Target, a restriction endonuclease from Bacteria (the sequence may be one domain of it): MQLLNLKPNHKSVTAYYQSLGKFDQINIFNESAVKVAFQNLLETCGRQFDWSLVLEWTIKRPKLKPLRVDGAVVDAFKLTHGFWEAKDEHDDLGKEVRAKLELGYPKDNILFQSPKRAILYQNGRLVLDEDITKPENLVGTLKHFFEYLPRSICS

Starting design, a 93-residue minibinder: GRRRRLSRRDYEKYKEILRRVLNNLREGELSMDEAVEAFAEQSKKNPDLLDILEEVAERLGGSEEERELAELARELIREVRRALRREEEEDED

A model of the two together, with the target as the first chain:
């Protein structure tokens, strides 16, 4: 029902790429630097839905060790709408995603992101694997992530 | 009581919120105190929230799951009202 109001030329998108350009100039392409830029973008998008990005989110599991993600998009009732896990550019994102999913990371709505690539799982399925150096692909990925209507399988 | 005014869309929205709360409580991801705090905060911003939850609870009951959701809703309503009343007494003192 609610749609993300975001276009490739939106100021938040251009600000994101400008931040990445500055990091590239001073050779700071580690996970933390890119993570902050992407975090700001997620926070801006989440505000359209009255959702907050809560960093270092712990996913509790009754009989297993908890999992941690870099962030969760959370509403006013403390309910999660999506998860975000960042990786640096030196990682093979596809391999890292497979390893995380084998460990039991949720597949309902989770965005795995590196500086140049995003992999999105929704409803247990891979729905996007995109080159996010292209603004159109980044915007499309964010639209899928934020506009996702959750399905309650277990409630 | 007053006649129900919830649309089907709003009824399903709050039913789903309750389902998620119940699941998180059962899995240990959320405590009852945390849920009560969140709903109490929201009831201050939306004065109709508790009335909405009452209407949802009254309409639930067609299945065992729905009866569990109704029980959760009634417990939340009771605990949130208790928390809000406690805050009012503190402000008066």
């Amino acid at each position: 029902m609610q749609l993300l109001n975001l276009k490739p030329n939106h100021k938040s998108v251009t600000a994101y790429y400008q931040s990445l350009g500055k990091f590239d100039q001073i050779n700071i392409f580690n996970e933390s630097a890119v993570k902050v830029a992407f975090q700001n973008l997620l926070e801006t998008c989440g505000r359209q839905f009255d959702w907050s990005l809560v960093l270092e989110w712990t996913i509790k599991r009754p009989k297993l060790k908890p999992l941690r993600v870099d962030g969760a998009v959370v509403d006013a009732f403390k309910l999660t709408h999506g998860f975000w896990e960042a990786k640096d550019e030196h990682d093979d994102l596809g391999k890292e995603v497979r390893a995380k999913l084998e460990l039991g990371y949720p597949k309902d709505n989770i965005l795995f992101q590196s500086p140049k690539r995003a992999i999105l799982y929704q409803n247990g399925r891979l729905v996007l694997d995109e080159d996010i150096t292209k603004p159109e692909n980044l915007v499309g990925t964010l639209k899928h992530f934020f506009e996702y209507l959750p399905r309650s399988i277990c409630s | 009581g007053r006649r129900r005014r919830l649309s089907r869309r709003d009824y399903e929205k709050y039913k789903e919120i309750l389902r998620r709360v119940l699941n998180n409580l059962r899995e240990g991801e959320l405590s009852m105190d945390e849920a009560v705090e969140a709903f109490a905060e929201q009831s201050k911003k939306n004065p109709d929230l508790l009335d909405i939850l009452e209407e949802v609870a009254e309409r639930l009951g067609g299945s065992e799951e729905e009866r569990e959701l109704a029980e959760l809703a009634r417990e939340l309503i009771r605990e949130v009202r208790r928390a809000l009343r406690r805050e009012e007494e503190e402000d008066e003192d």

Every structure and every ranking here is computed; no binding has been measured.

## Candidate 1: R9K + L49Y

What happens when two edits arrive together, R9K on the binder's helix 1 and L49Y on its helix 3?

Result: the candidate ranks far worse, and the parent stays. In the parent, L49 rests against the target's F77, while R9 has no steady contact. With the edits, the model no longer places the binder reliably, so there are no new contacts to read. R9K keeps its positive charge, whereas L49Y puts a bulkier, partly polar side chain in a greasy contact. That may be the costlier change, but the pair is not separated.

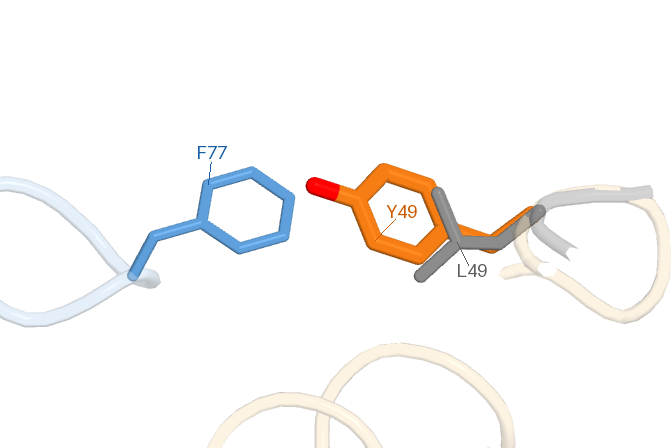
The edit L49Y near the target's F77, laid onto the earlier design's pose, with the old side chain gray, the new one orange and the target's residues blue. Throughout, dashed lines are the polar contacts of just the one model drawn; the text counts only contacts that most of the models share.

## Candidate 2: R20I + E27I

Both edits sit on helix 1, and both swap a charged side chain for isoleucine. Does the target welcome the extra grease?

Result: this one comes out far behind in the prediction, so the parent is kept. R20 had lain along the target's L79 and P150, and E27 had only grazed P62. The edited complex has no dependable modelled pose. The contacts don't explain the size of the drop, or say which edit causes it.

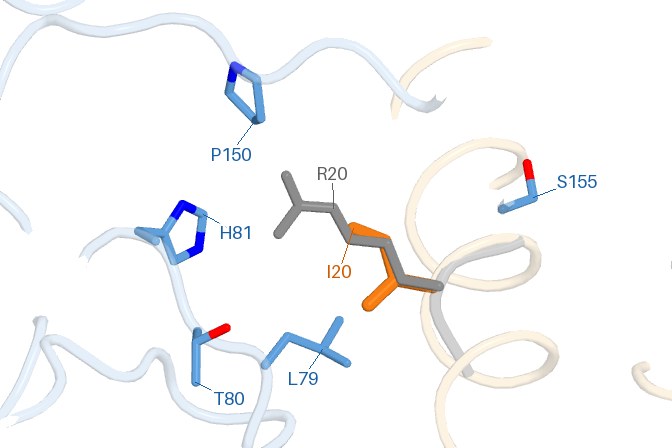
The edit R20I, laid onto the earlier design's pose, with the target's L79, T80, H81, P150 and S155.

## Candidate 3: F39Y

Tyrosine is phenylalanine plus one hydroxyl group. Does that matter at position 39, on the binder's helix 2?

Result: it ranks worse, and the parent remains. F39 sits against F77 of the target, ring near ring. After the edit, the predicted pose can't be trusted enough to list contacts. Plausibly, the added polar group is a poor match for such a greasy spot.

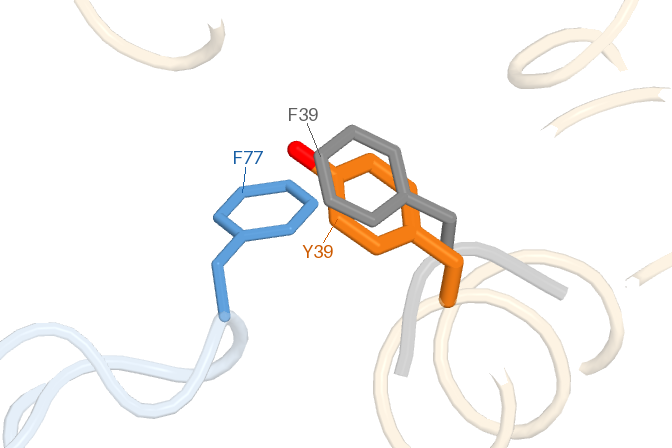
The edit F39Y beside the target's F77.

## Candidate 4: Q42W

One helical turn further along helix 2 is Q42. Would a large aromatic side chain do more there?

Result: the edit is computed to be unfavorable, and the parent stays. Q42 touches A76 and F77 on the target; W42 leaves the model without a pose it can vouch for. Tryptophan is much larger than glutamine, so crowding is a reasonable inference, though not one the contacts can confirm.

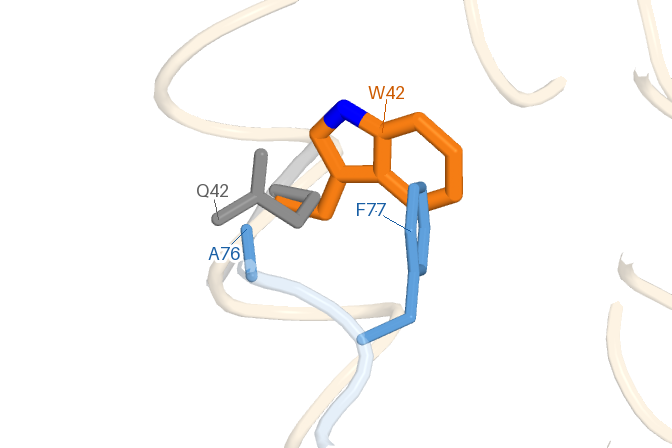
The edit Q42W, laid onto the earlier design's pose, with the target's A76 and F77.

## Candidate 5: E16D

What does shortening an acidic side chain do at position 16 on helix 1?

Result: nothing much; the candidate holds level with the parent, which is retained. Neither E16 nor D16 has a steady contact with the target. The charge is the same and only the length differs, which probably accounts for the flat outcome.

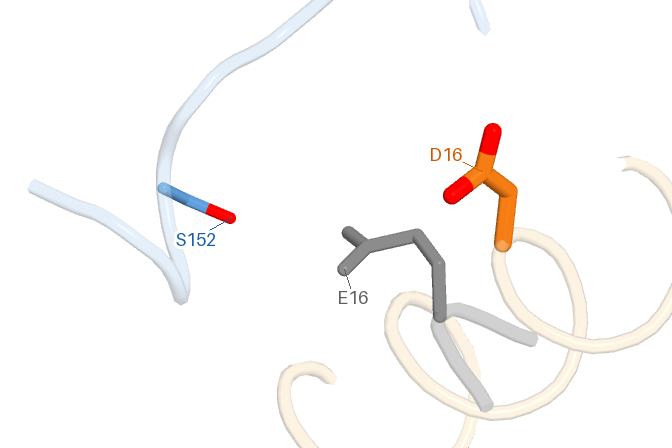
The edit E16D, with the target's S152.

## Candidate 6: N24L

Position 24 lies on helix 1, near the target's L79. Should leucine be a better partner for leucine?

Result: no, it ranks worse, and the parent carries on. N24 had just a light touch on L79, and L24 yields no reliable pose. Matching grease with grease looks sensible on paper, and the contacts don't show why it fails here.

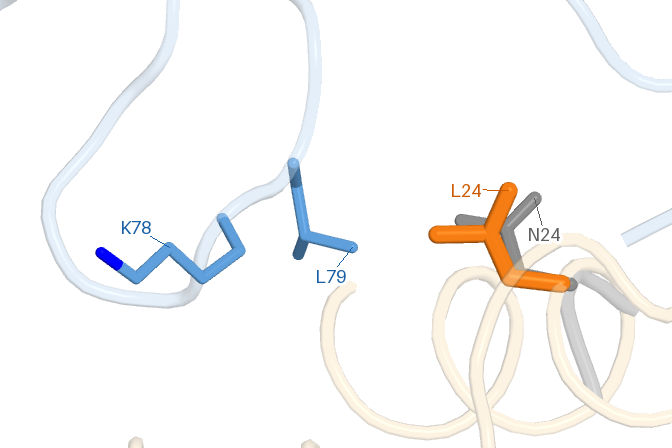
The edit N24L, laid onto the earlier design's pose, with the target's K78 and L79.

## Candidate 7: G28A

G28 is in the loop after helix 1. What does a single added methyl group do?

Result: the candidate comes out behind in the prediction, and the parent stays. G28 met the target's K60 only in passing, whereas A28 settles on P62. Elsewhere N24 gains a hydrogen bond to T80, but L49 lets go of F77. The gains may simply not repay that lost hydrophobic contact.

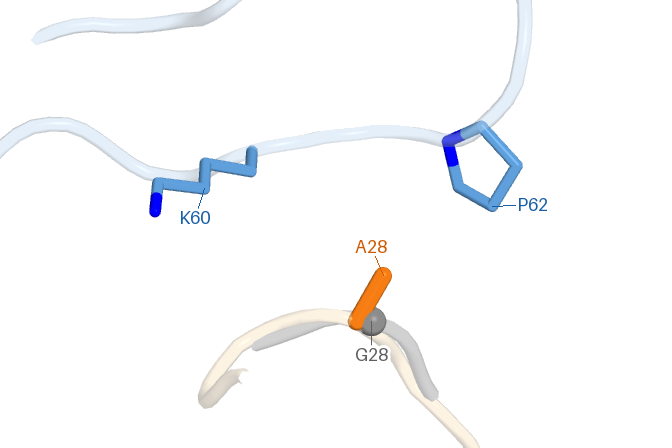
The edit G28A, with the old binder laid onto the new pose and the target's K60 and P62 drawn.

## Candidate 8: R20T

Position 20 comes up again, this time alone. Can a small polar threonine stand in for the long arginine?

Result: it ranks about the same, so the parent is not replaced. R20 reached both L79 and P150; T20 keeps L79 and gives up P150. The surviving contact with L79 may be enough to hold the ranking, which suggests that arginine's charge is not essential here.

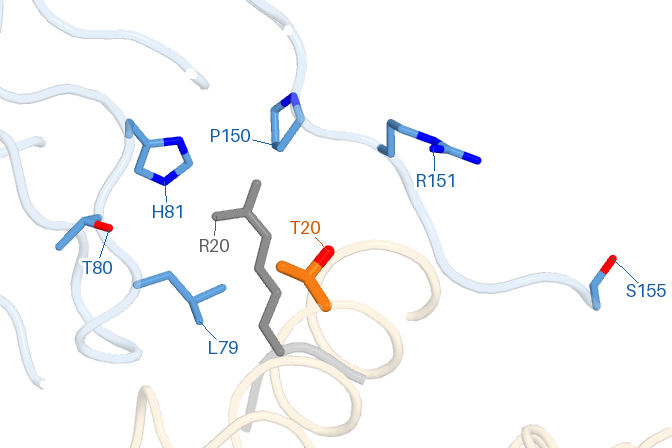
The edit R20T, with the target's L79, T80, H81, P150, R151 and S155.

## Candidate 9: E29P

E29 is the loop residue next to G28. Could a rigid proline serve better?

Result: the edit is computed to be unfavorable, and the parent remains. E29 made slight contact with I59 and K60 of the target, and P29 has no lasting contact at all. Q42 does pick up a hydrogen bond to the backbone of A76, yet the ranking still falls. Proline's side chain has no polar group to offer this stretch, which may be part of the reason.

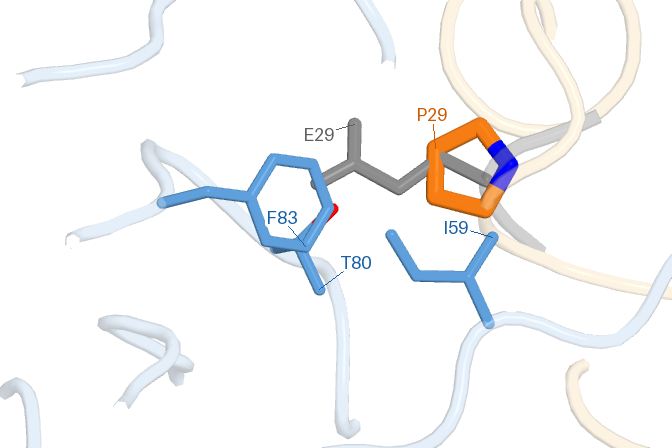
The edit E29P, with the old binder laid onto the new pose and the target's I59, T80 and F83 drawn.

## Candidate 10: E16Y

Aspartate changed little at position 16. What about a big aromatic side chain in the same place?

Result: it ranks better, and E16Y is carried forward into a new parent. Where E16 had no steady partner, Y16 lies against the target's I153. R20 loses its contact with P150 in the same model. Tyrosine's broad ring probably suits this surface better than a short acid.

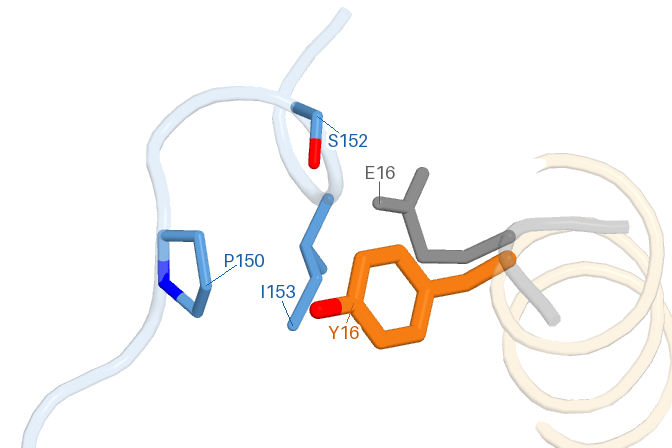
The edit E16Y, with the target's P150, S152 and I153.

## Candidate 11: E29Q

Glutamine is nearly the same shape as glutamate, without the charge. Does that small difference count at position 29 in the loop?

Result: yes, the candidate comes out ahead in the prediction, and E29Q joins E16Y in the parent. E29 only brushed K60, while the side chain of Q29 forms a hydrogen bond to K60's backbone. A neutral amide is well able to bond to a backbone, and that is the likely benefit.

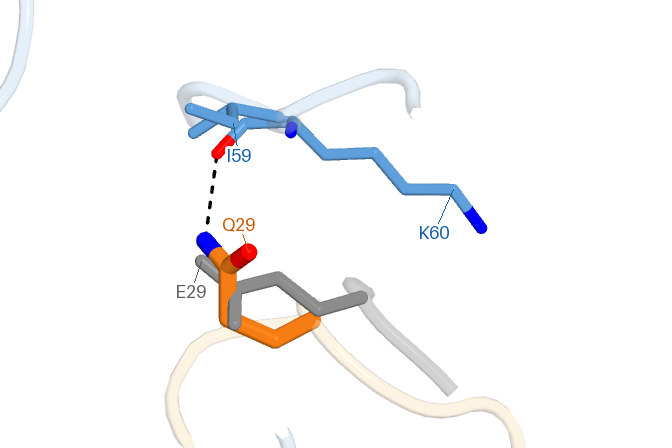
The edit E29Q, with the target's I59 and K60.

## Candidate 12: Q29F

If the loop residue lies near the target's P62, would an aromatic ring there do better than an amide?

Result: it ranks far worse, and the parent keeps Q29. F29 does cover P62, and the binder's E34 gains a salt bridge with K60. What disappears is the hydrogen bond to K60's backbone, which phenylalanine's side chain cannot make. Its loss may outweigh both gains.

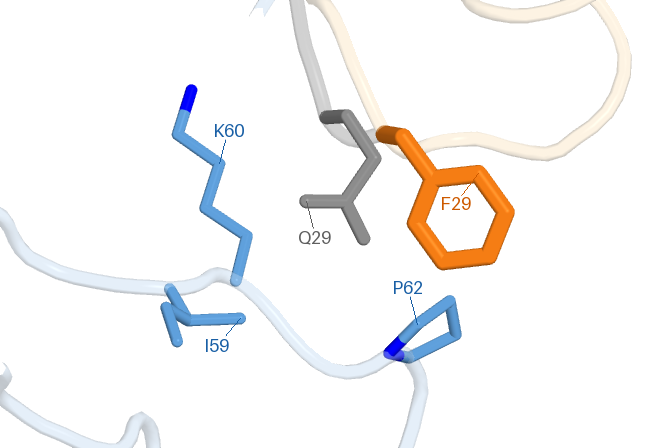
The edit Q29F, with the target's I59, K60 and P62.

## Candidate 13: N23D + Q29I

Next, isoleucine goes in at position 29, together with N23D on helix 1. Does a smaller greasy residue fare any better in the loop?

Result: this pair ranks worse, and the parent stands. Position 23 has no steady contact before or after. I29 only skims K60, without the earlier hydrogen bond, and two more contacts with the target's K78 vanish: L30's packing and E37's salt bridge. Isoleucine's inability to hydrogen-bond through its side chain may contribute, but the edits came together.

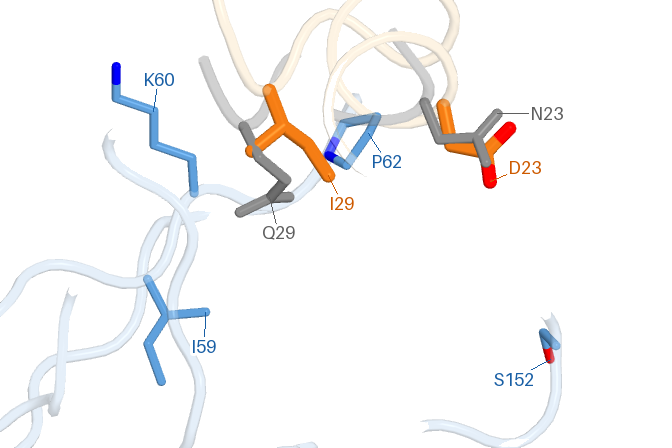
The edits N23D and Q29I, with the target's I59, K60, P62 and S152.

## Candidate 14: V21S + A38G

What if two small greasy side chains are trimmed at once, V21 on helix 1 and A38 on helix 2?

Result: the candidate is level with the parent, which is kept. V21 had leaned on L79, and S21 hardly meets it. A38 had touched F77 and K78, and G38 has only faint contact with A76 and F77. Weaker contacts would suggest a drop, so the contacts don't explain the tie.

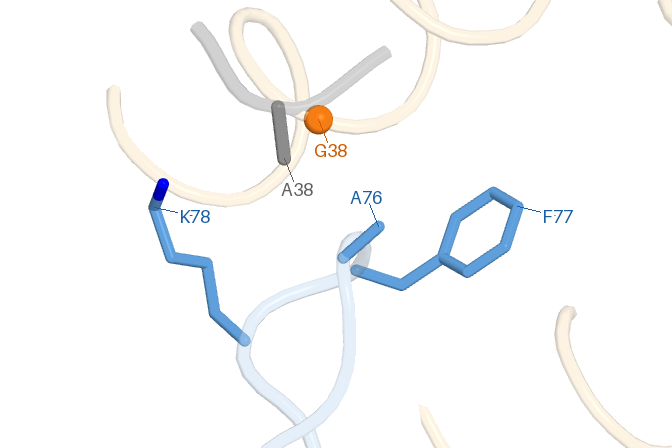
The edit A38G, with the target's A76, F77 and K78.

## Candidate 15: Y16V + N24M

Can valine replace the tyrosine at 16 while methionine takes over at 24, both on helix 1?

Result: the pair is computed to be unfavorable, and the parent remains. Y16 had a light touch on P150, and V16 has one on I153. M24 presses on L79 more firmly than N24 did, and Y14 gains F77, but E37 loses its salt bridge with K78. Valine offers a smaller surface than tyrosine, a possible factor that this pairing cannot isolate.

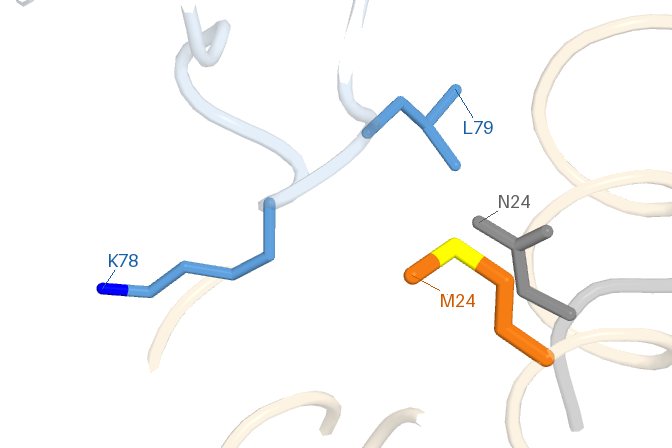
The edit N24M, with the target's K78 and L79.

## Candidate 16: Q42W

The parent has changed since this edit was first tried. Does tryptophan at 42 now find room?

Result: it ranks far worse, and Q42 stays. Q42 again contacts A76 and F77, and W42 again leaves no pose to rely on. The same inference holds: the side chain may be too large for this place.

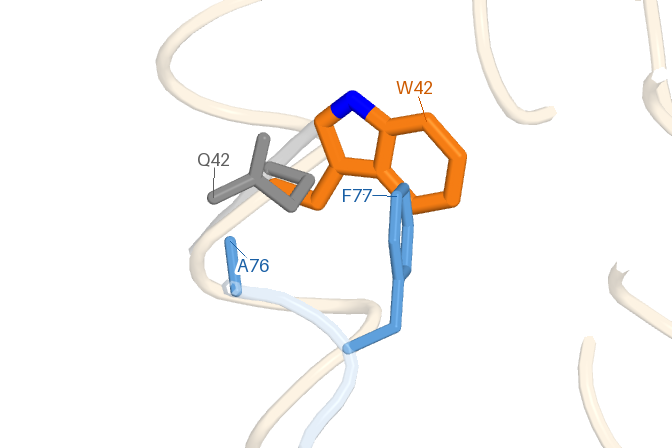
The edit Q42W, laid onto the earlier design's pose, with the target's A76 and F77.

## Candidate 17: E27I + E37Q

Here two acids become neutral, E27I on helix 1 and E37Q on helix 2. Is giving up charge a good trade?

Result: the candidate ranks better, and both edits enter the parent. E27 had merely grazed P62, while I27 rests squarely on it. E37 had a salt bridge with K78, and Q37 has no steady contact. Isoleucine against proline is a sound hydrophobic match and may drive the gain, but neither edit was tried alone.

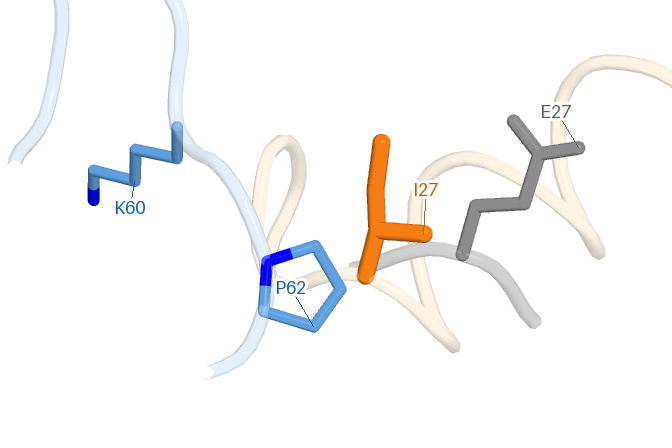
The edit E27I, with the target's K60 and P62.

## Candidate 18: A38I

A38 is small and faces F77. Would a larger greasy side chain fill the space better?

Result: it comes out far behind in the prediction, and the parent stays. I38 touches both F77 and K78, but the whole pose shifts. Y16 and R20 pick up H81, while I27 loses P62, and R20 and Q29 lose their hydrogen bonds to the backbones of T80 and T58. The likely reason is size: isoleucine may push the helix off its seat.

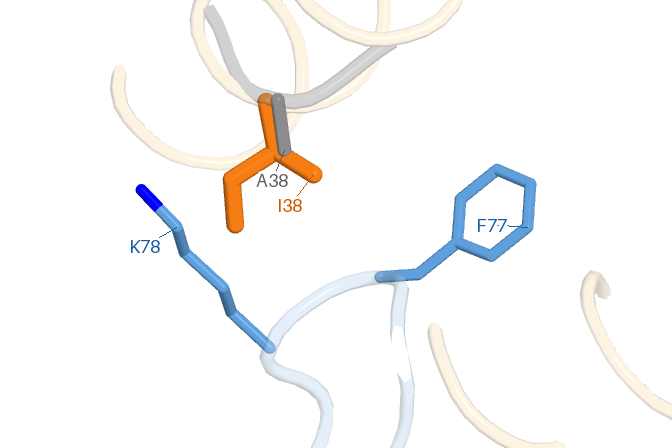
The edit A38I, with the old binder laid onto the new pose and the target's F77 and K78 drawn.

## The final design

The overall best is the parent left standing, with E16Y, E29Q, E27I and E37Q. It ranks far better than the starting design, and its interface is modelled with confidence.

Final design: GRRRRLSRRDYEKYKYILRRVLNNLRIGQLSMDEAVQAFAEQSKKNPDLLDILEEVAERLGGSEEERELAELARELIREVRRALRREEEEDED

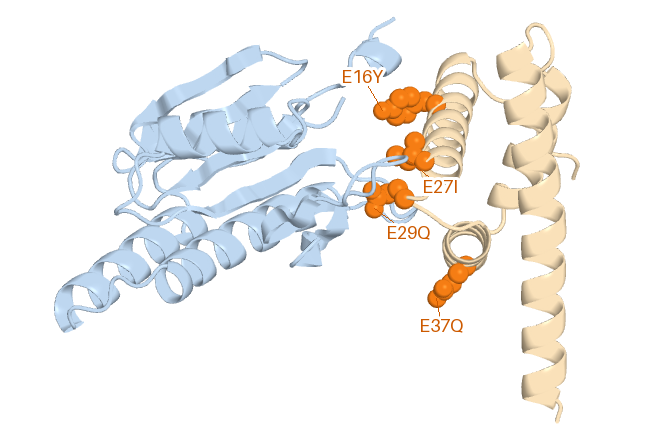
The whole final complex, with the target pale blue, the binder pale orange and the side chains that differ from the start shown as orange spheres.

## What this target wants from a binder

The predictions favor a greasy patch centered on the target's F77 and L79. I17, A38, F39 and Q42 meet F77, and R20 and V21 meet L79. Position 39 favors phenylalanine over tyrosine. Position 38 should stay small: isoleucine ranks far worse, while glycine, tried only alongside V21S, makes no difference. Position 42 favors glutamine, and tryptophan fails there twice. Position 20 is more tolerant, since threonine holds level; isoleucine fell far behind only in company with E27I.

At the edge, position 16 favors a broad aromatic side chain. Position 29 favors a neutral polar one that can hydrogen-bond to the target's backbone around T58 and K60; glutamate, proline and phenylalanine all rank below glutamine, as does isoleucine in a paired trial. Position 27 seems to suit a hydrophobic residue against P62, though that gain came together with E37Q, so the salt bridge to K78 looks dispensable rather than proven so.

What to avoid is bulk where the helices sit close to F77, and grease in the loop where a hydrogen bond is available. Position 24 is a caution as well: leucine ranks worse there, and so does methionine when paired with Y16V, even though L79 is close by. A new contact is not by itself a better predicted binder.